The starting design is a 63-residue minibinder against a polymer-forming cytoskeletal protein from Eubacteriales. It pairs a short strand with a target strand, while its helices rest against the neighboring surface and a helix near the target's C-terminus. All structures and binding effects here are predicted by computation, and none is measured in a lab.

Target: MFKGKKEEQPVIRVSKTETIGTLIGQGTVFKGTLTTKETVRIDGLIKGEIHSEEHLIIGETGRIEGNINSQSVLNAGYIHGNVTIDDRLEITSTGVIIGDIVTNALIVEEGASFKGNCQMQSMISKKDEAAEEAAGKDKDVEEMSADVEKEK

Starting binder: GPPEGRYILTPDVQEKAMRLFRADLRENGKPESLLNDLNAFIKFFIRLMKKIAAELAARRAQQ

Computed backbone of the complex, before any changes:
């Protein structure tokens, strides 16, 4: 019985680049709406909207002009538009985002650039300014220290 | 050596870092409009995480 290559998706592996359903190569200009249920890698220019149910990977040569909805995004290239991510947005040292960002988690490399009115909607806390006095304590620093120690 | 240069901002961490950023802006007399400048916030966050990592390394050297 032939099993096919689709059985190569291990349950524990990071789904970053292992299963790419669509590749837009460098030198391609696409205008319109890209809708997919699979991982997409973009190395060319997209003008319009991208709706991915999985992961969107934008290479260093990739350029997006328009809105993005995705489960997760890894950006090493240029995005100009609104970015709505269900889970996590990762931006490498070469990544640039101009526009509004909505995401559950942001993973940032030093050197990443955010220009214009970029803001994470979840960063607008319902907590008022009174909580700042409490946040001046080491409590917030201690909790972030736990994240650093886990990395070790 | 420096850390891997990847810094993770979860909703919980983001909320705490934003409170610290707001306090930093006030303490240094900077405008609160910088709270809407994601680039400024991310620079602050990375500086903060580097400071925390250095302090943790110093604590381990004392153990």
């Amino acid at each position: 019985m032939f099993k096919g290559k689709k059985e190569e998706q291990p349950v524990i592996r990071v789904s970053k680049t292992e299963t790419i359903g669509t590749l837009i190569g460098q030198g391609t200009v696409f205008k319109g709406t890209l809708t997919t249920k699979e991982t997409v890698r973009i190395d060319g220019l997209i003008k319009g909207e991208i709706h991915s149910e999985e992961h969107l990977i934008i290479g260093e040569t990739g350029r997006i002009e328009g809105n993005i909805n995705s489960q997760s995004v890894l950006n090493a290239g240029y995005i100009h538009g609104n970015v709505t991510i269900d889970d996590r947005l990762e931006i490498t040292s070469t990544g640039v985002i101009i526009g509004d960002i909505v995401t559950n988690a942001l993973i940032v490399e030093e050197g990443a650039s955010f220009k214009g009115n970029c803001q994470m909607q979840s960063m607008i806390s319902k907590k008022d300014e009174a909580a700042e006095e409490a946040a001046g304590k080491d409590k917030d620093v201690e909790e972030m220290s736990a994240d650093v120690e886990k990395e070790k | 050596g420096p850390p891997e240069g990847r810094y993770i901002l979860t909703p919980d961490v983001q909320e705490k870092a934003m409170r610290l950023f707001r306090a930093d802006l006030r303490e240094n007399g900077k405008p609160e409009s910088l709270l809407n400048d994601l680039n400024a916030f991310i620079k602050f966050f990375i500086r903060l995480m580097k400071k925390i990592a250095a302090e943790l390394a110093a604590r381990r050297a004392q153990q």

Binder Y7 and L9 make backbone hydrogen bonds with target V108 and L106. Binder L38, I42 and I46 cover a hydrophobic patch of target V108, F114, C118 and M120, and salt bridges surround this core. Each variant alters the best binder so far, which I call the reference.

R19->K + A23->P changes an arginine that pairs with target D140 and an alanine with no lasting contact. The predicted loss is large, and no reliable pose emerges. Proline probably disrupts the first helix, though its effect isn't isolated.

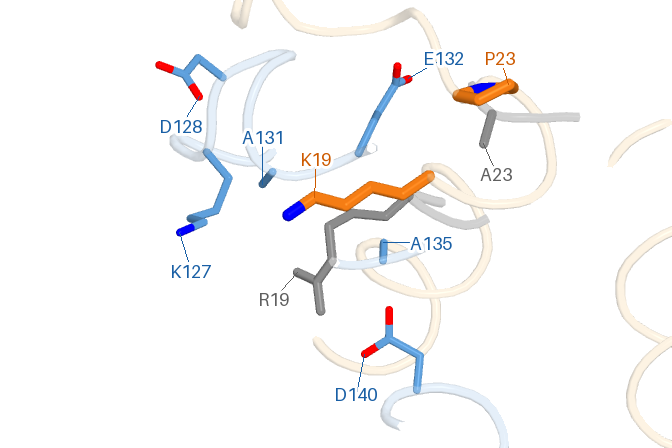
R19->K + A23->P overlaid on the reference pose near target E132 and D140, with old side chains gray, new ones orange and target residues blue. The close-ups each come from a single predicted structure, whose polar contacts are dashed; some don't hold up in repeat predictions, and the text doesn't count them.

In M18->K + L20->V, the methionine has no steady partner, while the leucine lies against target D140 and V141. Computed binding is about unchanged. Neither new residue holds a contact, and binder R22 loses its salt bridge to target E129, so these interactions look dispensable.

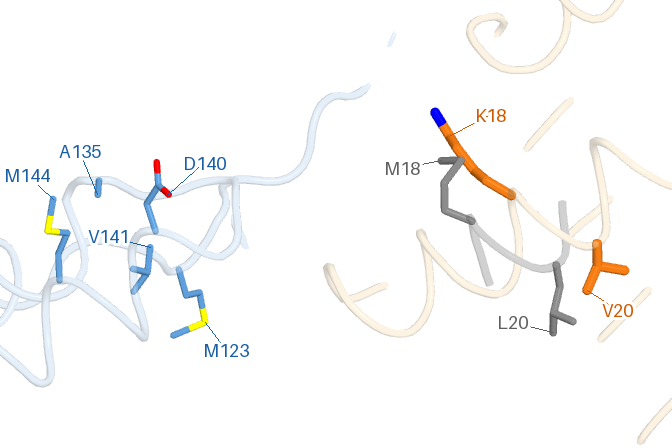
M18->K + L20->V with target M123, D140 and V141.

L20->M + K50->I replaces the same leucine and the lysine paired with target E110. This is computed to be strongly unfavorable. M20 keeps the leucine's contacts, but I50 finds no partner. The R22 bridge goes too, but since that was just tolerated, the missing K50 charge is the likelier cause.

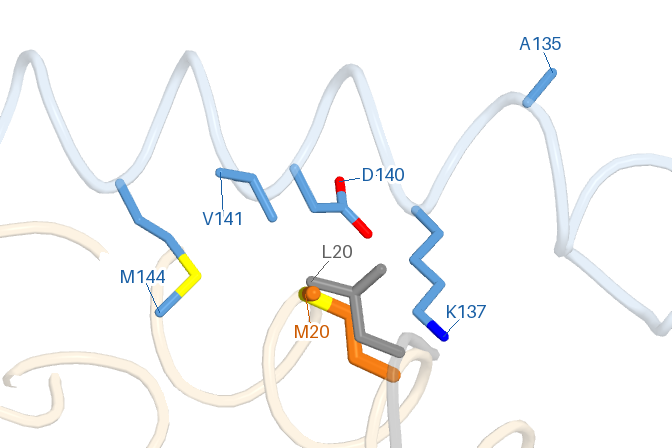
L20->M beside target D140 and V141.

E4->V + L9->I + L38->V alters a free loop residue, the strand residue on target L106, and the leucine on target F114, C118 and M120. A predicted loss follows. V4 reaches target E110 and I9 keeps the pairing, but V38 misses M120, and binder I42 and I46 lose some packing. Valine may be too short for this patch.

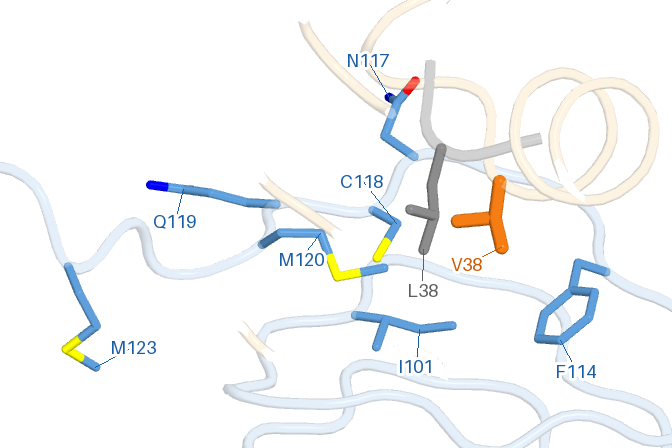
L38->V among target F114, C118 and M120.

L9->E + K16->H changes that strand leucine and a lysine touching target D140, E143 and M144. It brings a large predicted loss, with no dependable pose. Putting a charge against hydrophobic target L106 is a plausible cause.

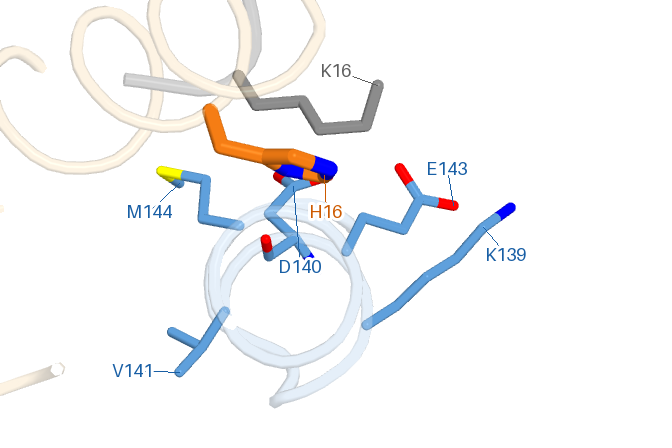
K16->H overlaid on the reference pose near target D140, E143 and M144.

V13->Y + L20->K + L56->M replaces a valine grazing target M144 and D147, the leucine on D140 and V141, and another on S145, V148 and E149. The combination is computed to be very unfavorable. The binder shifts, Y13 and K20 hold no contacts, M56 keeps only target S145, and binder K16 leaves target D140 and E143. The hold on the target helix seems to loosen in several places at once.

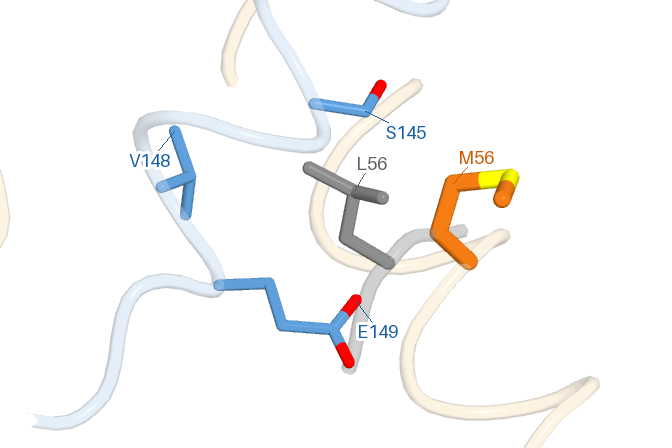
L56->M with target S145, V148 and E149.

G5->F + Y7->T changes residues whose backbones bond to target E110 and V108. The result is a predicted gain, and this variant becomes the reference. Both hydrogen bonds persist, while binder E4 now touches target S93 and sits near the like-charged E110. These contacts don't clearly explain the gain.

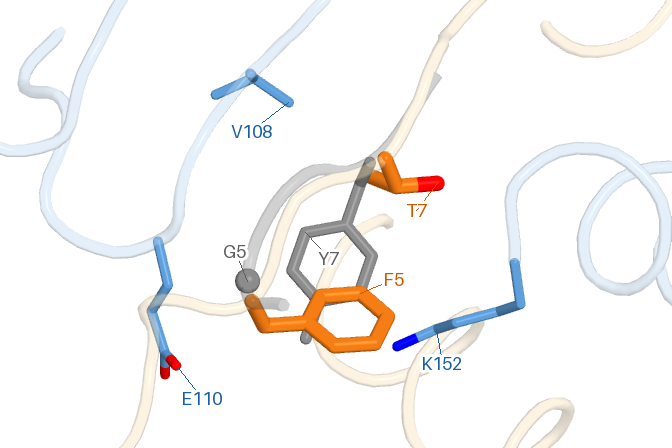
G5->F + Y7->T beside target V108 and E110.

T7->V + A53->M + L56->Q alters the residue paired with target V108, an alanine brushing V148, and the leucine on S145 and V148. The computed loss is large. V7 keeps its backbone bond and M53 only skims the target, while Q56 holds no contact and binder E4 trades target S93 for a spot near the like-charged E109. Lost packing at position 56 may contribute.

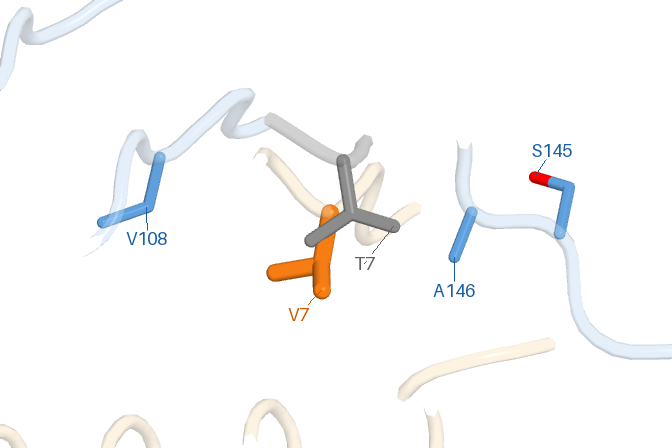
T7->V with target V108, S145 and A146.

In I8->F + R26->M + L38->E, the isoleucine rests on target A105 and I107, the arginine is unengaged, and the leucine covers F114 and C118. A large predicted loss results, and the binder can't be placed with confidence. Glutamate in the hydrophobic patch is my main suspect, although F8 could also crowd the strand.

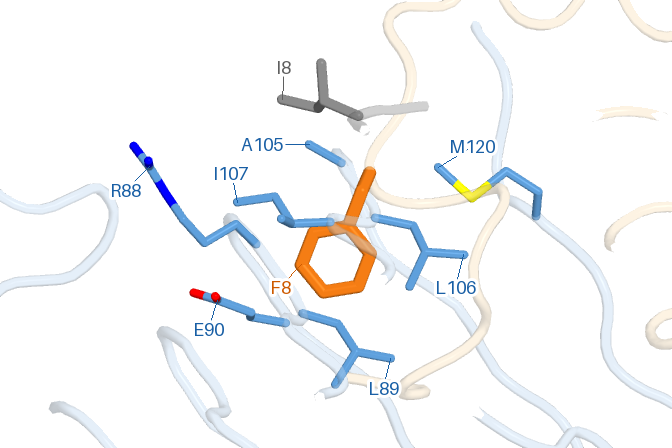
I8->F overlaid on the reference pose near target A105 and I107.

L20->V + L38->A shortens two leucines, one now on target K137, D140, V141 and M144, the other on F114 and C118. This is computed to be unfavorable. V20 keeps target K137 and V141, while A38 touches N117 and C118 but not F114. Since V20 was tolerated earlier, underfilling at position 38 seems more likely to matter.

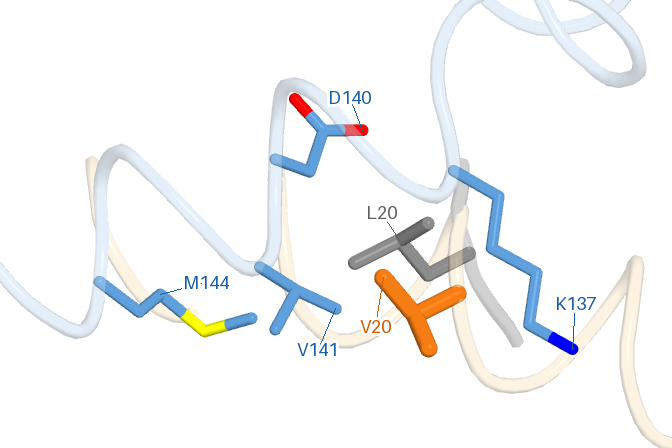
L20->V with target K137, D140, V141 and M144.

I8->V + N39->Q changes the isoleucine on target A105 and I107 and an asparagine that touches F114 and bonds to its backbone. The prediction stays about level. V8 retains target I107 and Q39 retains the hydrogen bond, which may be the parts that count.

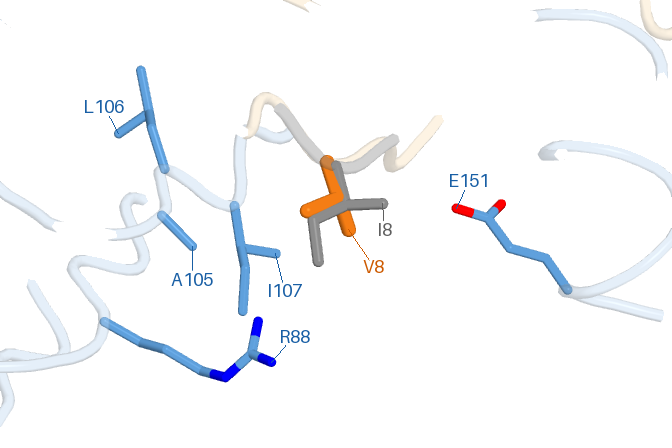
I8->V beside target A105 and I107.

T7->Y + V13->K + L20->V restores the tyrosine opposite target V108, replaces a valine now resting on M144, and shortens the leucine on the target helix. It gives a predicted loss. Y7 keeps the pairing, V20 touches target K137 and V141, and K13 meets D147 instead of M144. Less hydrophobic cover on M144 could be responsible.

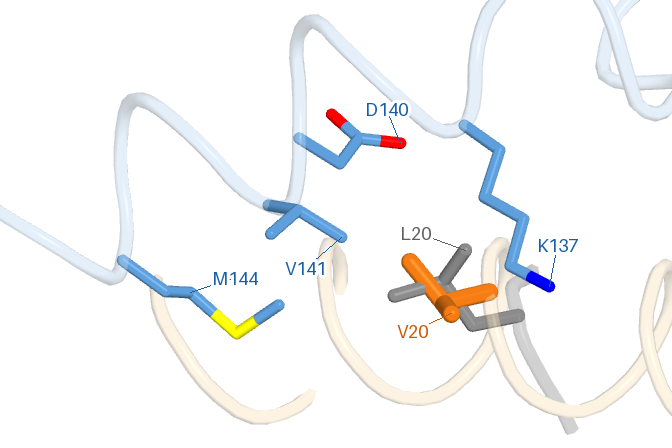
L20->V facing target K137, V141 and M144.

T7->Y + Q14->F + N39->Q changes the partner of target V108, a glutamine that touches M120 and bonds to its backbone, and the asparagine at F114. It is computed to be favorable, so all three substitutions join F5 in the reference. F14 lies against target C118 and M120, and Y7 and Q39 keep their hydrogen bonds, though F5 loses its own. An aromatic ring suits those sulfur-containing side chains, making F14 a plausible but unproven source of the gain.

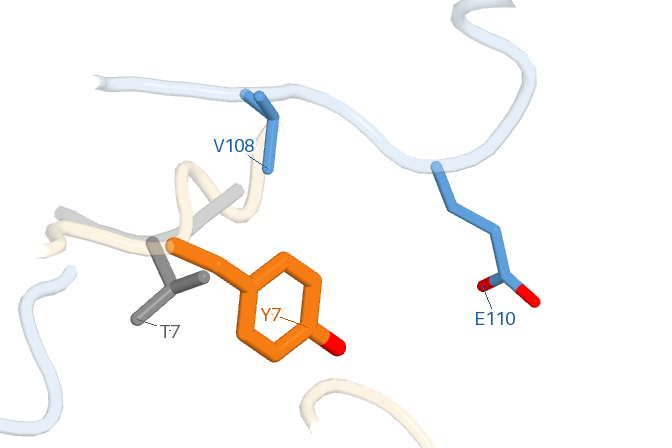
T7->Y with target V108 and E110.

R6->K + K16->Y replaces residues that form salt bridges with target E90 and E143, respectively. Predicted binding hardly moves. The pose shifts, with K6 keeping its bridge and Y16 disengaged, which suggests the K16 bridge is optional. The reference stands.

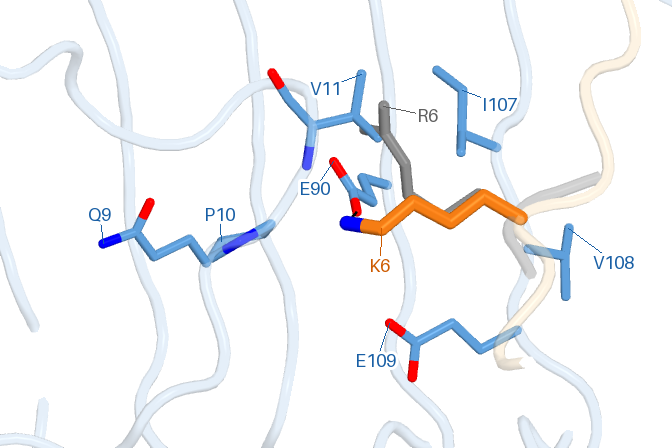
R6->K near target E90 and I107, with the old binder overlaid on the new pose.

L20->V + I52->M changes a leucine now touching only target K137 and an isoleucine on V141 and S145. This is computed to be neutral and isn't kept. Neither replacement makes a lasting contact, so these sites apparently contribute little in this reference.

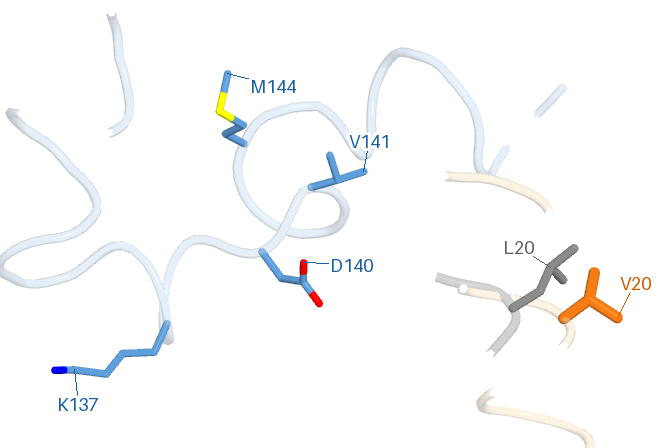
L20->V near target K137 and V141.

P11->L + V13->Y + A23->H replaces the proline on target N104 and M120, the valine on M144, and an unengaged alanine. The predicted loss is large, leaving no trustworthy pose. Proline may set the turn from strand into helix, but Y13 also appeared in an earlier large loss.

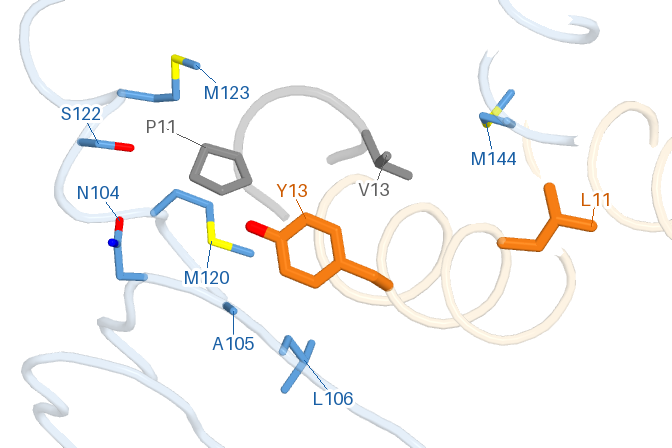
P11->L + V13->Y overlaid on the reference pose near target N104, M120 and M144.

A17->G + R19->E + L20->M alters an alanine grazing target M144, the arginine paired with D140, and the leucine on K137. There is no appreciable predicted change, and the reference stays. None of the new residues holds a contact, but the binder shifts and its L38 gains target L106, which may compensate.

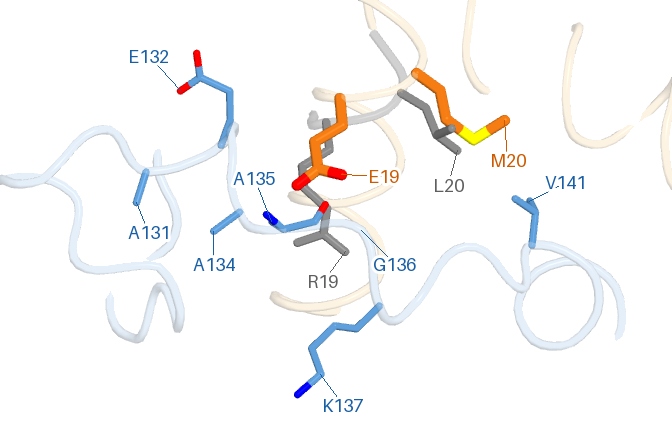
R19->E + L20->M near target A135, K137 and V141.

The best design overall is the start with G5->F + Q14->F + N39->Q, which together amount to a large predicted gain.

Final binder: GPPEFRYILTPDVFEKAMRLFRADLRENGKPESLLNDLQAFIKFFIRLMKKIAAELAARRAQQ

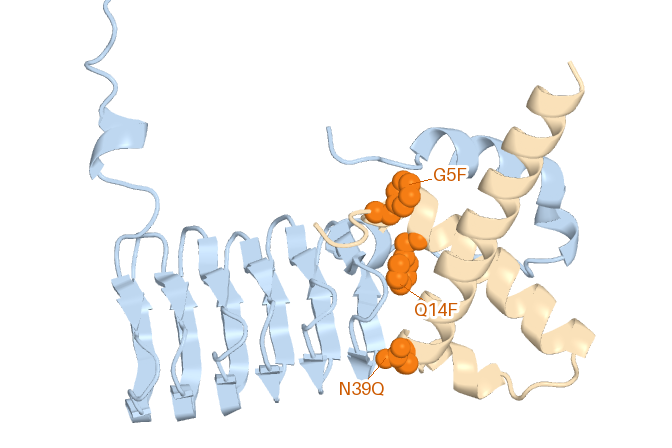
The final complex, with the target pale blue, the binder pale orange, and binder F5, F14 and Q39 as orange spheres.

The predictions favor a binder whose positions 7 and 9 pair by backbone with target V108 and L106, with aliphatic side chains at 8 and 9. They also favor full hydrophobic coverage of target F114, C118 and M120, here supplied by binder P11, F14, L38 and I42, with an amide at 39 bonding to the F114 backbone. Around that core, the best designs keep positive residues at 6 and 50 for target E90 and E110, and nonpolar V13, L48 and M49 against target M144.

The contacts at binder positions 16, 19, 20 and 52 look more negotiable. Although the evidence comes from combined substitutions, the predictions argue against acidic residues at 9 or 38, a smaller side chain at 38, tyrosine or lysine at 13, proline at 23, and removing the charge at 50.